Sequence changes in a minibinder against a Pseudovibrio thioesterase domain-containing protein

The target was a thioesterase domain-containing protein from Pseudovibrio.

Target sequence: MDVKVMSGLEFLKAMQKAGNRPPMAETMNVDIDCIEDGLVRFKCIPTNDHLNPGGTVHGGYAATALDSVLSLAVQTKLKDAFSFRGTSELNVKFIRPIKVGQVLYAEGRVVSMTRQTGISAGEILDEDGKIFAYASGTVMIKPES

Starting binder sequence: DDDDEEEAALKELVAKAKGMDAEELMRLAFRVARLADKDPNYPLQMALYALEIQLAEKDPEKFREYLRRRRRRR

Here is the predicted structure of the unmutated complex.
């Protein structure tokens, strides 16, 4: 078969260049800030739509942003973008409350790749480097020969 | 394995799409989008993204039209 396939890194960079924002990124008001081999970072600006009943940004916002960058960091390691499967485990520590309008950066980095998984970790920081959340996770992949 | 066969067929479709003009490519992207909306799976979603990237590269104006029409259908 003479079919060329994009690597996961090539795919993510092409998505960024095309400006095709996935629906979840639109819903969460996040944008790609950086894509590198083994590292993805989002710029995140929460809105009123992300509030919990207590008036701070819902923990689920942080969890969603971290799930995204941890899994996409693994995507960048794949020779074939089609080998991505998805998160099987996400562990989040909520450290500081997040407020509407904050400029935050969620960054995920690959810790280790095996035949069937990628292990990644990351955090959400503000512009001053203050930590708001930390996560680790396991991302399932199709084995690559 | 059914997933491997579907994935291979989708990769073949994406490869053949490179030869299509922008109008044909946009129609194909809409067709794949409808399938992905009805019965989502990762190979199908990946194929859709690949077609959308090709459309954006071939004709940015048609790609913007495609996106506007996708949003209106929602």

All structures and binding effects described here were computed, not measured.

The first candidate carried I53Y, in binder helix 3, where the isoleucine had rested against target M6, F11, A14 and M15. In predicted binding, it was severely impaired relative to the starting design, which remained the parent sequence. The binder could no longer be placed on the target with confidence. A tyrosine ring was probably too bulky for this hydrophobic patch.

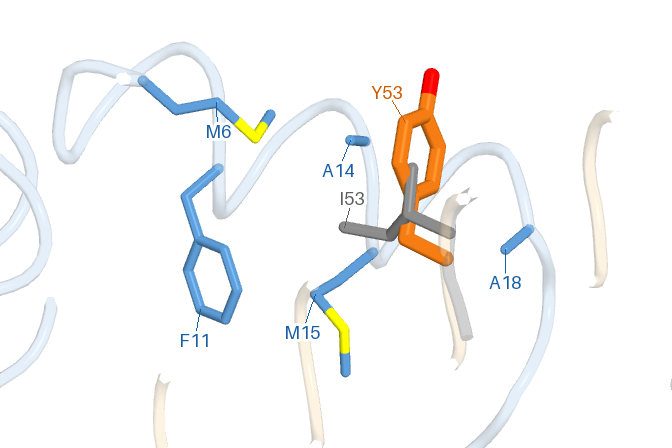
I53Y beside target M6, F11, A14, M15 and A18, with the old side chain in gray, the new one in orange and target residues in blue. Each close-up shows one of several predicted models, with close polar atoms joined by dashes; a bond that most other predictions lack is treated as absent in the text.

The next candidate combined E7T and L10M in helix 1 with R72A in helix 4. Binder E7 had touched target F82 and formed salt bridges with R85 and K142, but lay near the like-charged target D80. Binder L10 and R72 had no steady contacts. The predicted effect on binding was an improvement, and this became the parent sequence. T7 kept the F82 contact and hydrogen-bonded to R85, M10 grazed F82, and binder D3 gained a salt bridge with R85. Relief of repulsion from D80 may have helped, though no change could be credited alone.

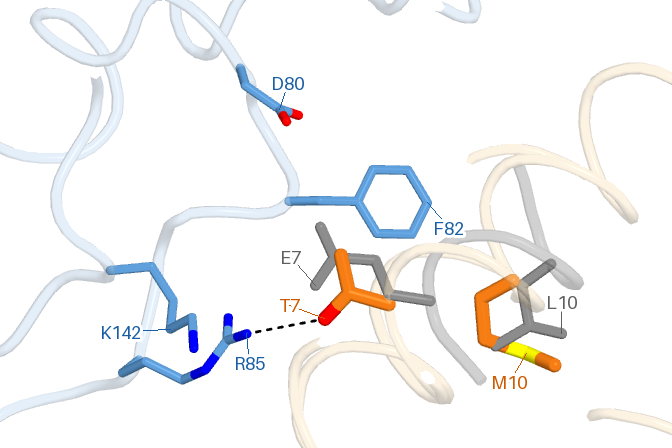
E7T and L10M with target D80, F82, R85 and K142.

I53R replaced the binder isoleucine that now lay against target F11, A14 and M15. When binding was modelled, the result was a large loss relative to the parent sequence. No reliable complex emerged. Arginine is long and charged, and likely fitted poorly among these nonpolar side chains.

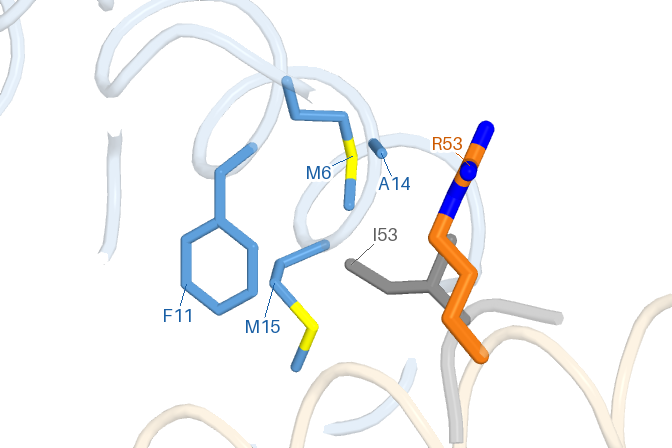
I53R with target M6, F11, A14 and M15.

T7E and M10L restored two starting residues, alongside Y42F in helix 3. Binder T7 had contacted target F82 and R85, and M10 had brushed F82. Binder Y42 had lain across target F84, R85 and G86, hydrogen-bonding to the R85 backbone. Binding-wise, the candidate was predicted to be impaired. E7 regained its salt bridges but again sat near target D80, L10 made no steady contact, F42 touched only F84, and binder D3 lost its bridge to R85. The reversions, the missing hydroxyl or both could have been responsible.

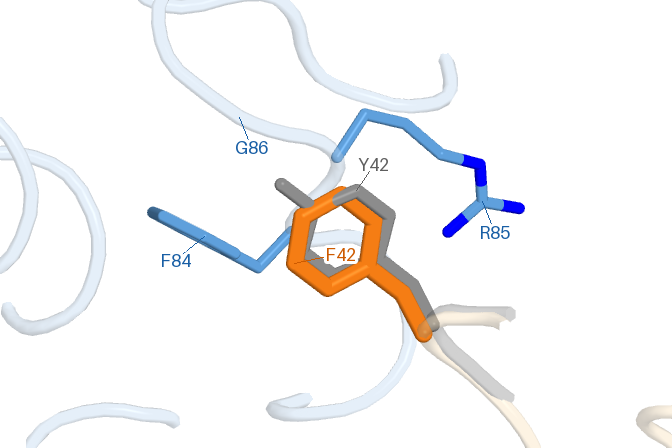
Y42F with target F84, R85 and G86.

P43R and M46D in helix 3 came with R71K in helix 4. Binder P43 had lightly touched target F82 and R85, M46 had nestled against target F11, A81 and F82, and R71 had paired with target E26. The computed effect on binding, judged against the parent sequence, was a large reduction. The model gave no dependable bound arrangement. Placing a carboxylate in the greasy surroundings of M46 was a plausible cause, but that change was not tested alone.

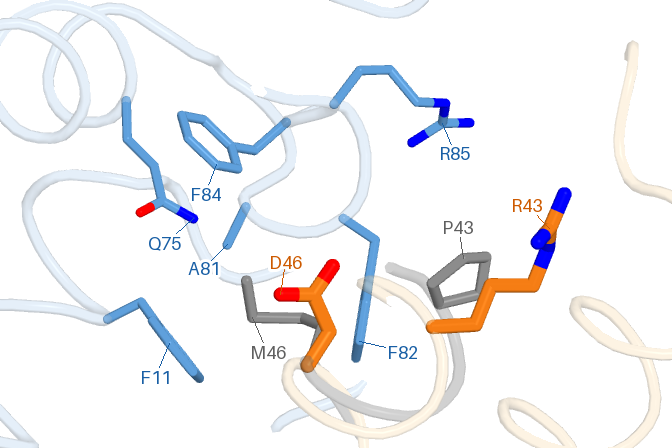
M46D and P43R with target F11, Q75, A81, F82, F84 and R85.

D3M changed an aspartate near the start of binder helix 1 that had formed salt bridges with target R85 and K142. Predicted binding showed a loss relative to the parent sequence. M3 merely leaned on R85, while the hydrogen bond from binder T7 to R85 and the contact of binder A47 with target F82 disappeared. The negative charge seemed to help hold this end of the helix against the two basic residues.

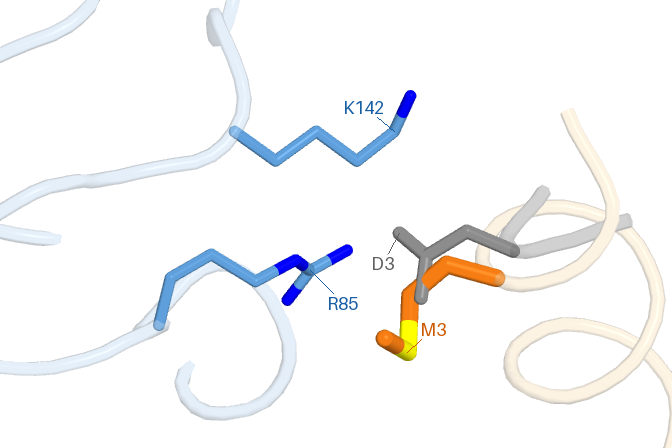
D3M with target R85 and K142.

Y42H exchanged the binder tyrosine that had covered target F84, R85 and G86 and hydrogen-bonded to the R85 backbone. In modelled binding, this candidate was greatly impaired. H42 reached only F84, touching it and bonding to its backbone instead. Binder T7 lost its hydrogen bond to R85, and binder A47 left target F82. The shorter ring apparently could not span the same stretch, and a different backbone bond did not compensate.

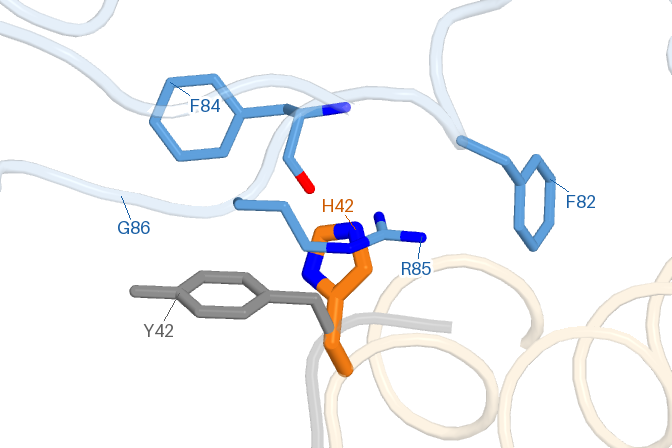
Y42H with target F82, F84, R85 and G86.

Another candidate grouped K11F, Y42H and E52H. Binder K11, in helix 1, had paired with target D80 and touched F82. In helix 3, Y42 had spanned target F84 to G86, and E52 had hydrogen-bonded to target N20. The expected effect on binding was a steep reduction from the parent sequence. The binder's position became uncertain, so no new contacts could be read. Y42H had already been damaging alone, which left the cost of the other two changes unresolved.

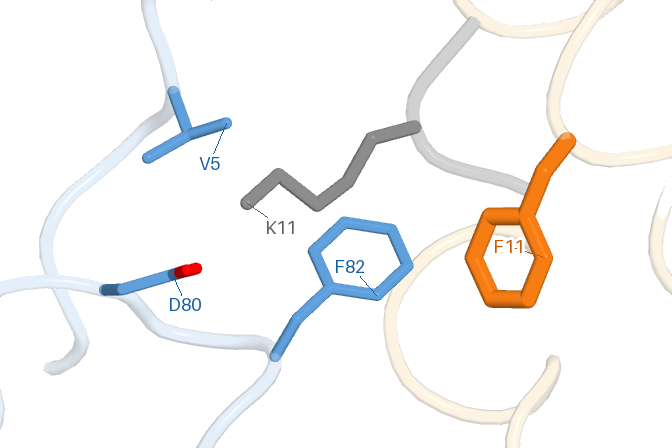
K11F, with the candidate laid onto the earlier design's pose, beside target V5, D80 and F82.

I53Y was then made in the current parent sequence, where binder I53 had contacted target F11, A14 and M15. Binding was again computed, and the result was a large loss. As before, no trustworthy placement was found. Together with I53R, this suggested that the site needed a compact nonpolar side chain.

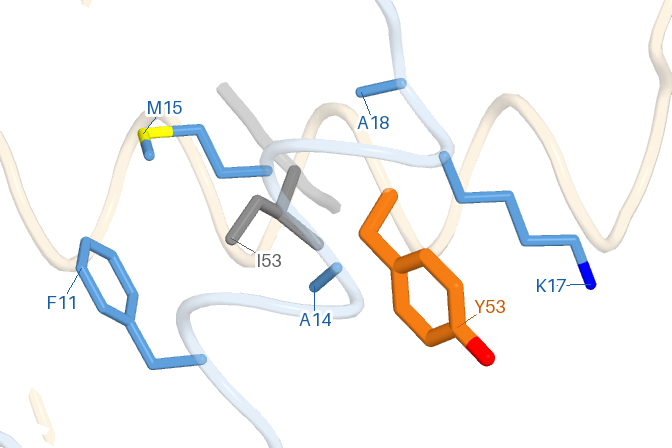
I53Y with target F11, A14, M15, K17 and A18.

T7D altered the helix 1 threonine that had touched target F82 and hydrogen-bonded to R85. Binding-wise, the prediction was a strongly impaired candidate. D7 kept the F82 contact and made salt bridges with target R85 and K142, while binder A47 lost its hold on F82. The contacts did not readily explain so large a drop. One possibility was that stripping water from a carboxylate beside F82 cost more than the bridges returned.

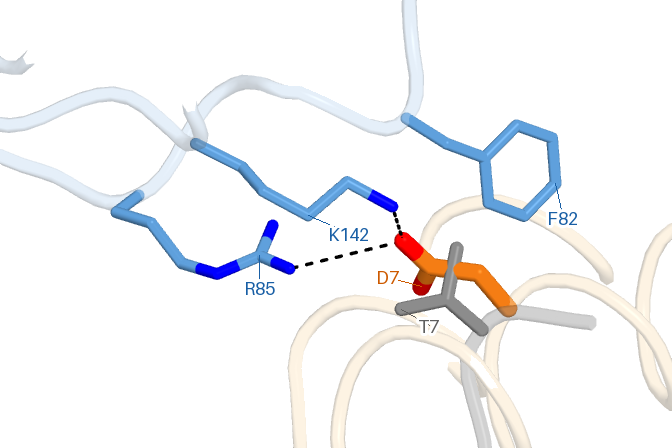
T7D with target F82, R85 and K142.

A50Q lengthened an alanine in binder helix 3 that had made no lasting contact with the target. Judged against the parent sequence, the predicted effect on binding was a large improvement, and the change was carried forward. Q50 settled against target M6. The longer side chain probably filled space that alanine had left empty, between the regions covered by binder M46 and I53.

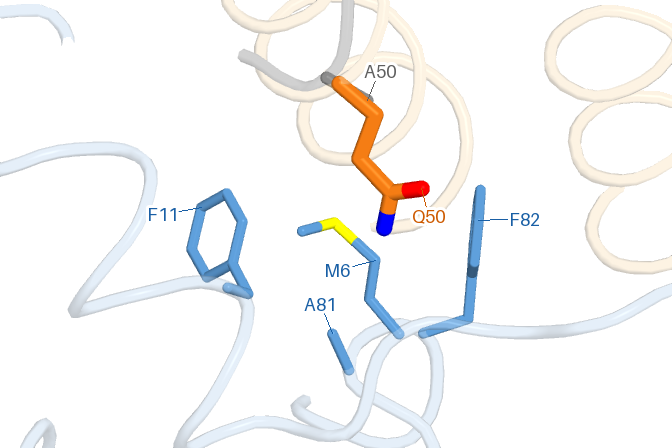
A50Q with target M6, F11, A81 and F82.

R71K, on its own, changed the helix 4 arginine that had formed a salt bridge with target E26. Modelled binding came out roughly level with the new parent sequence, which was kept. K71 made the same bridge, suggesting that either positive side chain could serve. This also made R71K an unlikely cause of the earlier loss with P43R and M46D.

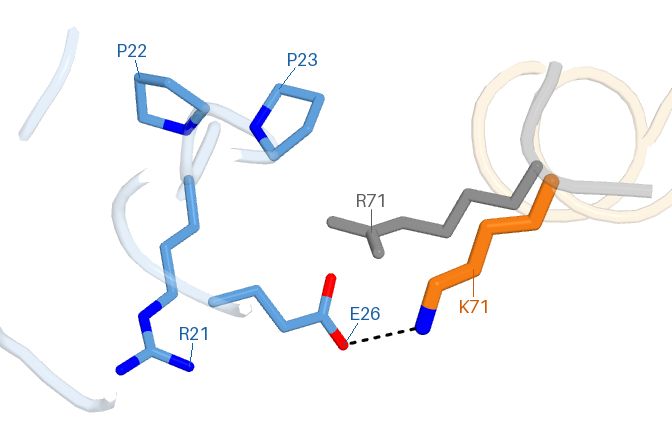
R71K with target R21, P22, P23 and E26.

Q50D and A56T in helix 3 were combined with F63L in helix 4. The old binder residues had rested on target M6, A18 and N20, respectively. Predicted binding was severely impaired. D50 only grazed M6, and L63 only grazed N20, although T56 kept A18 and added a hydrogen bond to N20. In helix 1, binder D2 gained a backbone hydrogen bond with target K142, but D3 came near the like-charged target D80. Binder D3 and T7 lost their polar links to target R85, and D4 its bridge to K142. Thinner packing at positions 50 and 63 may have shifted the binder, though the three changes were not separated.

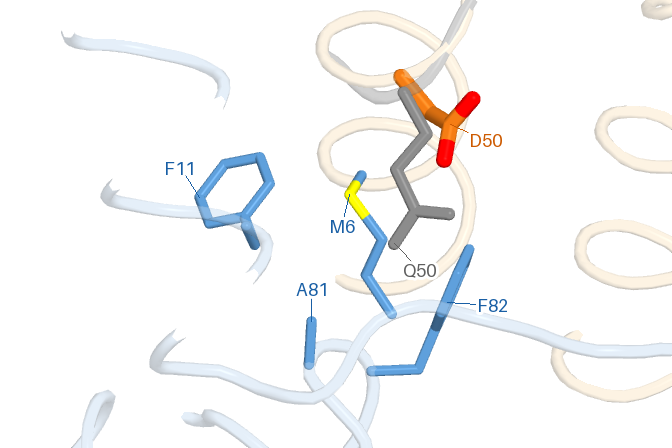
Q50D with target M6, F11, A81 and F82.

K11I and V14A in helix 1 accompanied Y42L. Binder K11 had contacted target D80 and F82, V14 had skimmed F82, and Y42 had covered target F84 to G86. The effect on computed binding was a large reduction against the parent sequence. No convincing complex was obtained. Isoleucine could not supply the lysine's charge, nor leucine the tyrosine's hydroxyl, and either might have mattered.

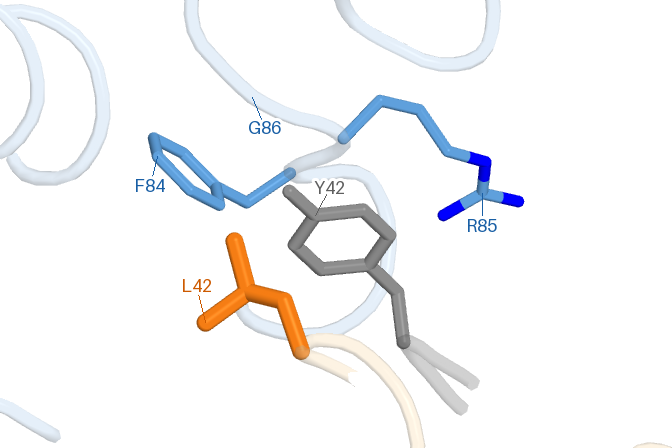
Y42L with target F84, R85 and G86.

Y42Q was joined by L67N and R71H in helix 4. Binder Y42 had held target F84 to G86, L67 had just reached target N20, and R71 had paired with target E26. The binding prediction was a loss relative to the parent sequence. Q42 touched F84 and R85 but lacked the G86 contact and the backbone bond. N67 still brushed N20, H71 had no steady partner, and binder P43 came away from R85. The losses at positions 42 and 71 could both have contributed.

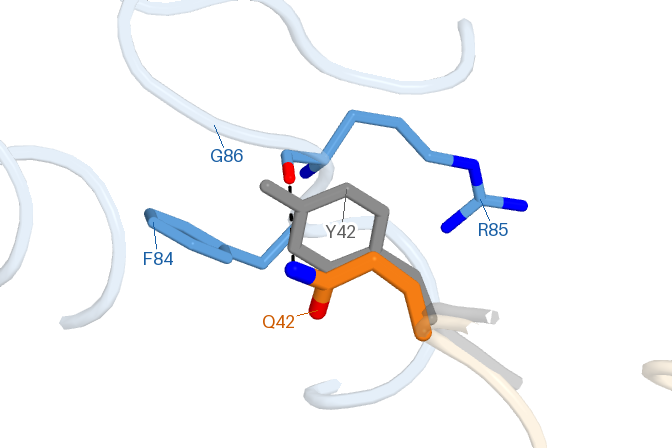
Y42Q with target F84, R85 and G86.

D3A trimmed the helix 1 aspartate that had bridged to target R85 and K142. Binding-wise, the candidate was predicted to be impaired, and it was not kept. A3 made no stable contact, and R85 also lost its hydrogen bond with binder T7 and its contact with binder P43. The agreement with D3M pointed to charge, more than size, as what mattered here.

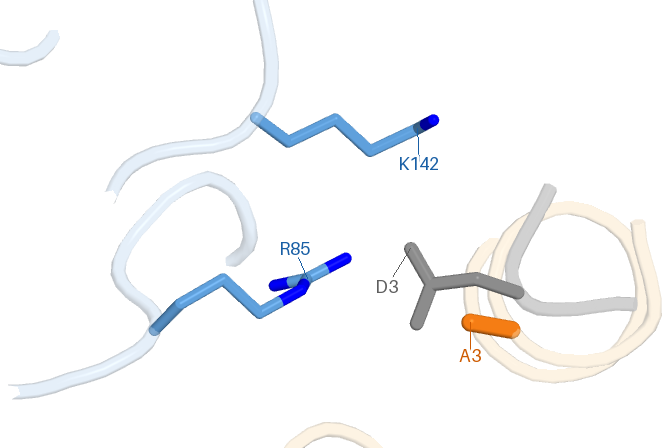
D3A with target R85 and K142.

The best design overall carried E7T, L10M, A50Q and R72A. Its interface was modelled with confidence, and its predicted binding was far better than that of the start.

Final binder sequence: DDDDEETAAMKELVAKAKGMDAEELMRLAFRVARLADKDPNYPLQMALYQLEIQLAEKDPEKFREYLRRRRARR

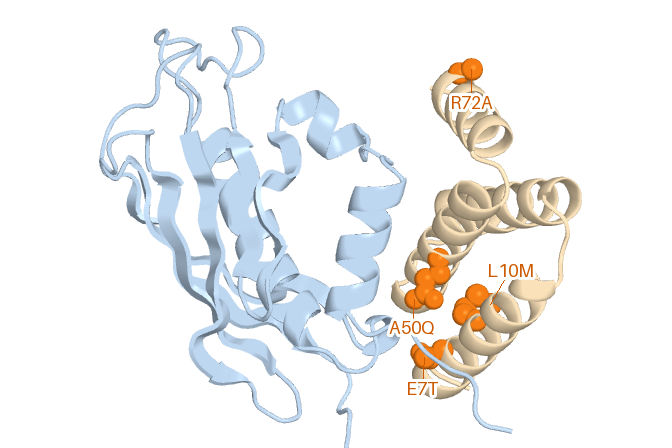
The whole final complex, with the target in pale blue, the binder in pale orange and side chains that differ from the start as orange spheres.

Against this target, the predictions favored a binder whose helix 3 covered the hydrophobic surface around target M6, F11, A14, M15, A81 and F82, using M46, A47, Y49, Q50 and I53. Glutamine at binder position 50, long enough to reach target M6, gave the only gain traced to a single change. Position 53 did best with compact, nonpolar isoleucine. Position 42 did best with tyrosine, the only residue tried there that was seen to span target F84 to G86 and bond to the R85 backbone.

Around that core, the predictions favored an acid at binder position 3 facing target R85 and K142, and a small neutral threonine at position 7. Arginine and lysine served about equally at position 71, opposite target E26. The best design also paired binder D4, K11 and E52 with target K142, D80 and N20, respectively, and set binder A56 and F63 against target A18 and N20, although none of these was tested alone.

The predictions argued against bulky or charged residues at binder position 53, histidine at 42, aspartate at 7 and removal of the charge at 3. Aspartate at 46 or 50 and the other replacements for Y42 also looked unfavorable, but only on the evidence of combined changes. Added salt bridges or hydrogen bonds did not by themselves ensure better predicted binding.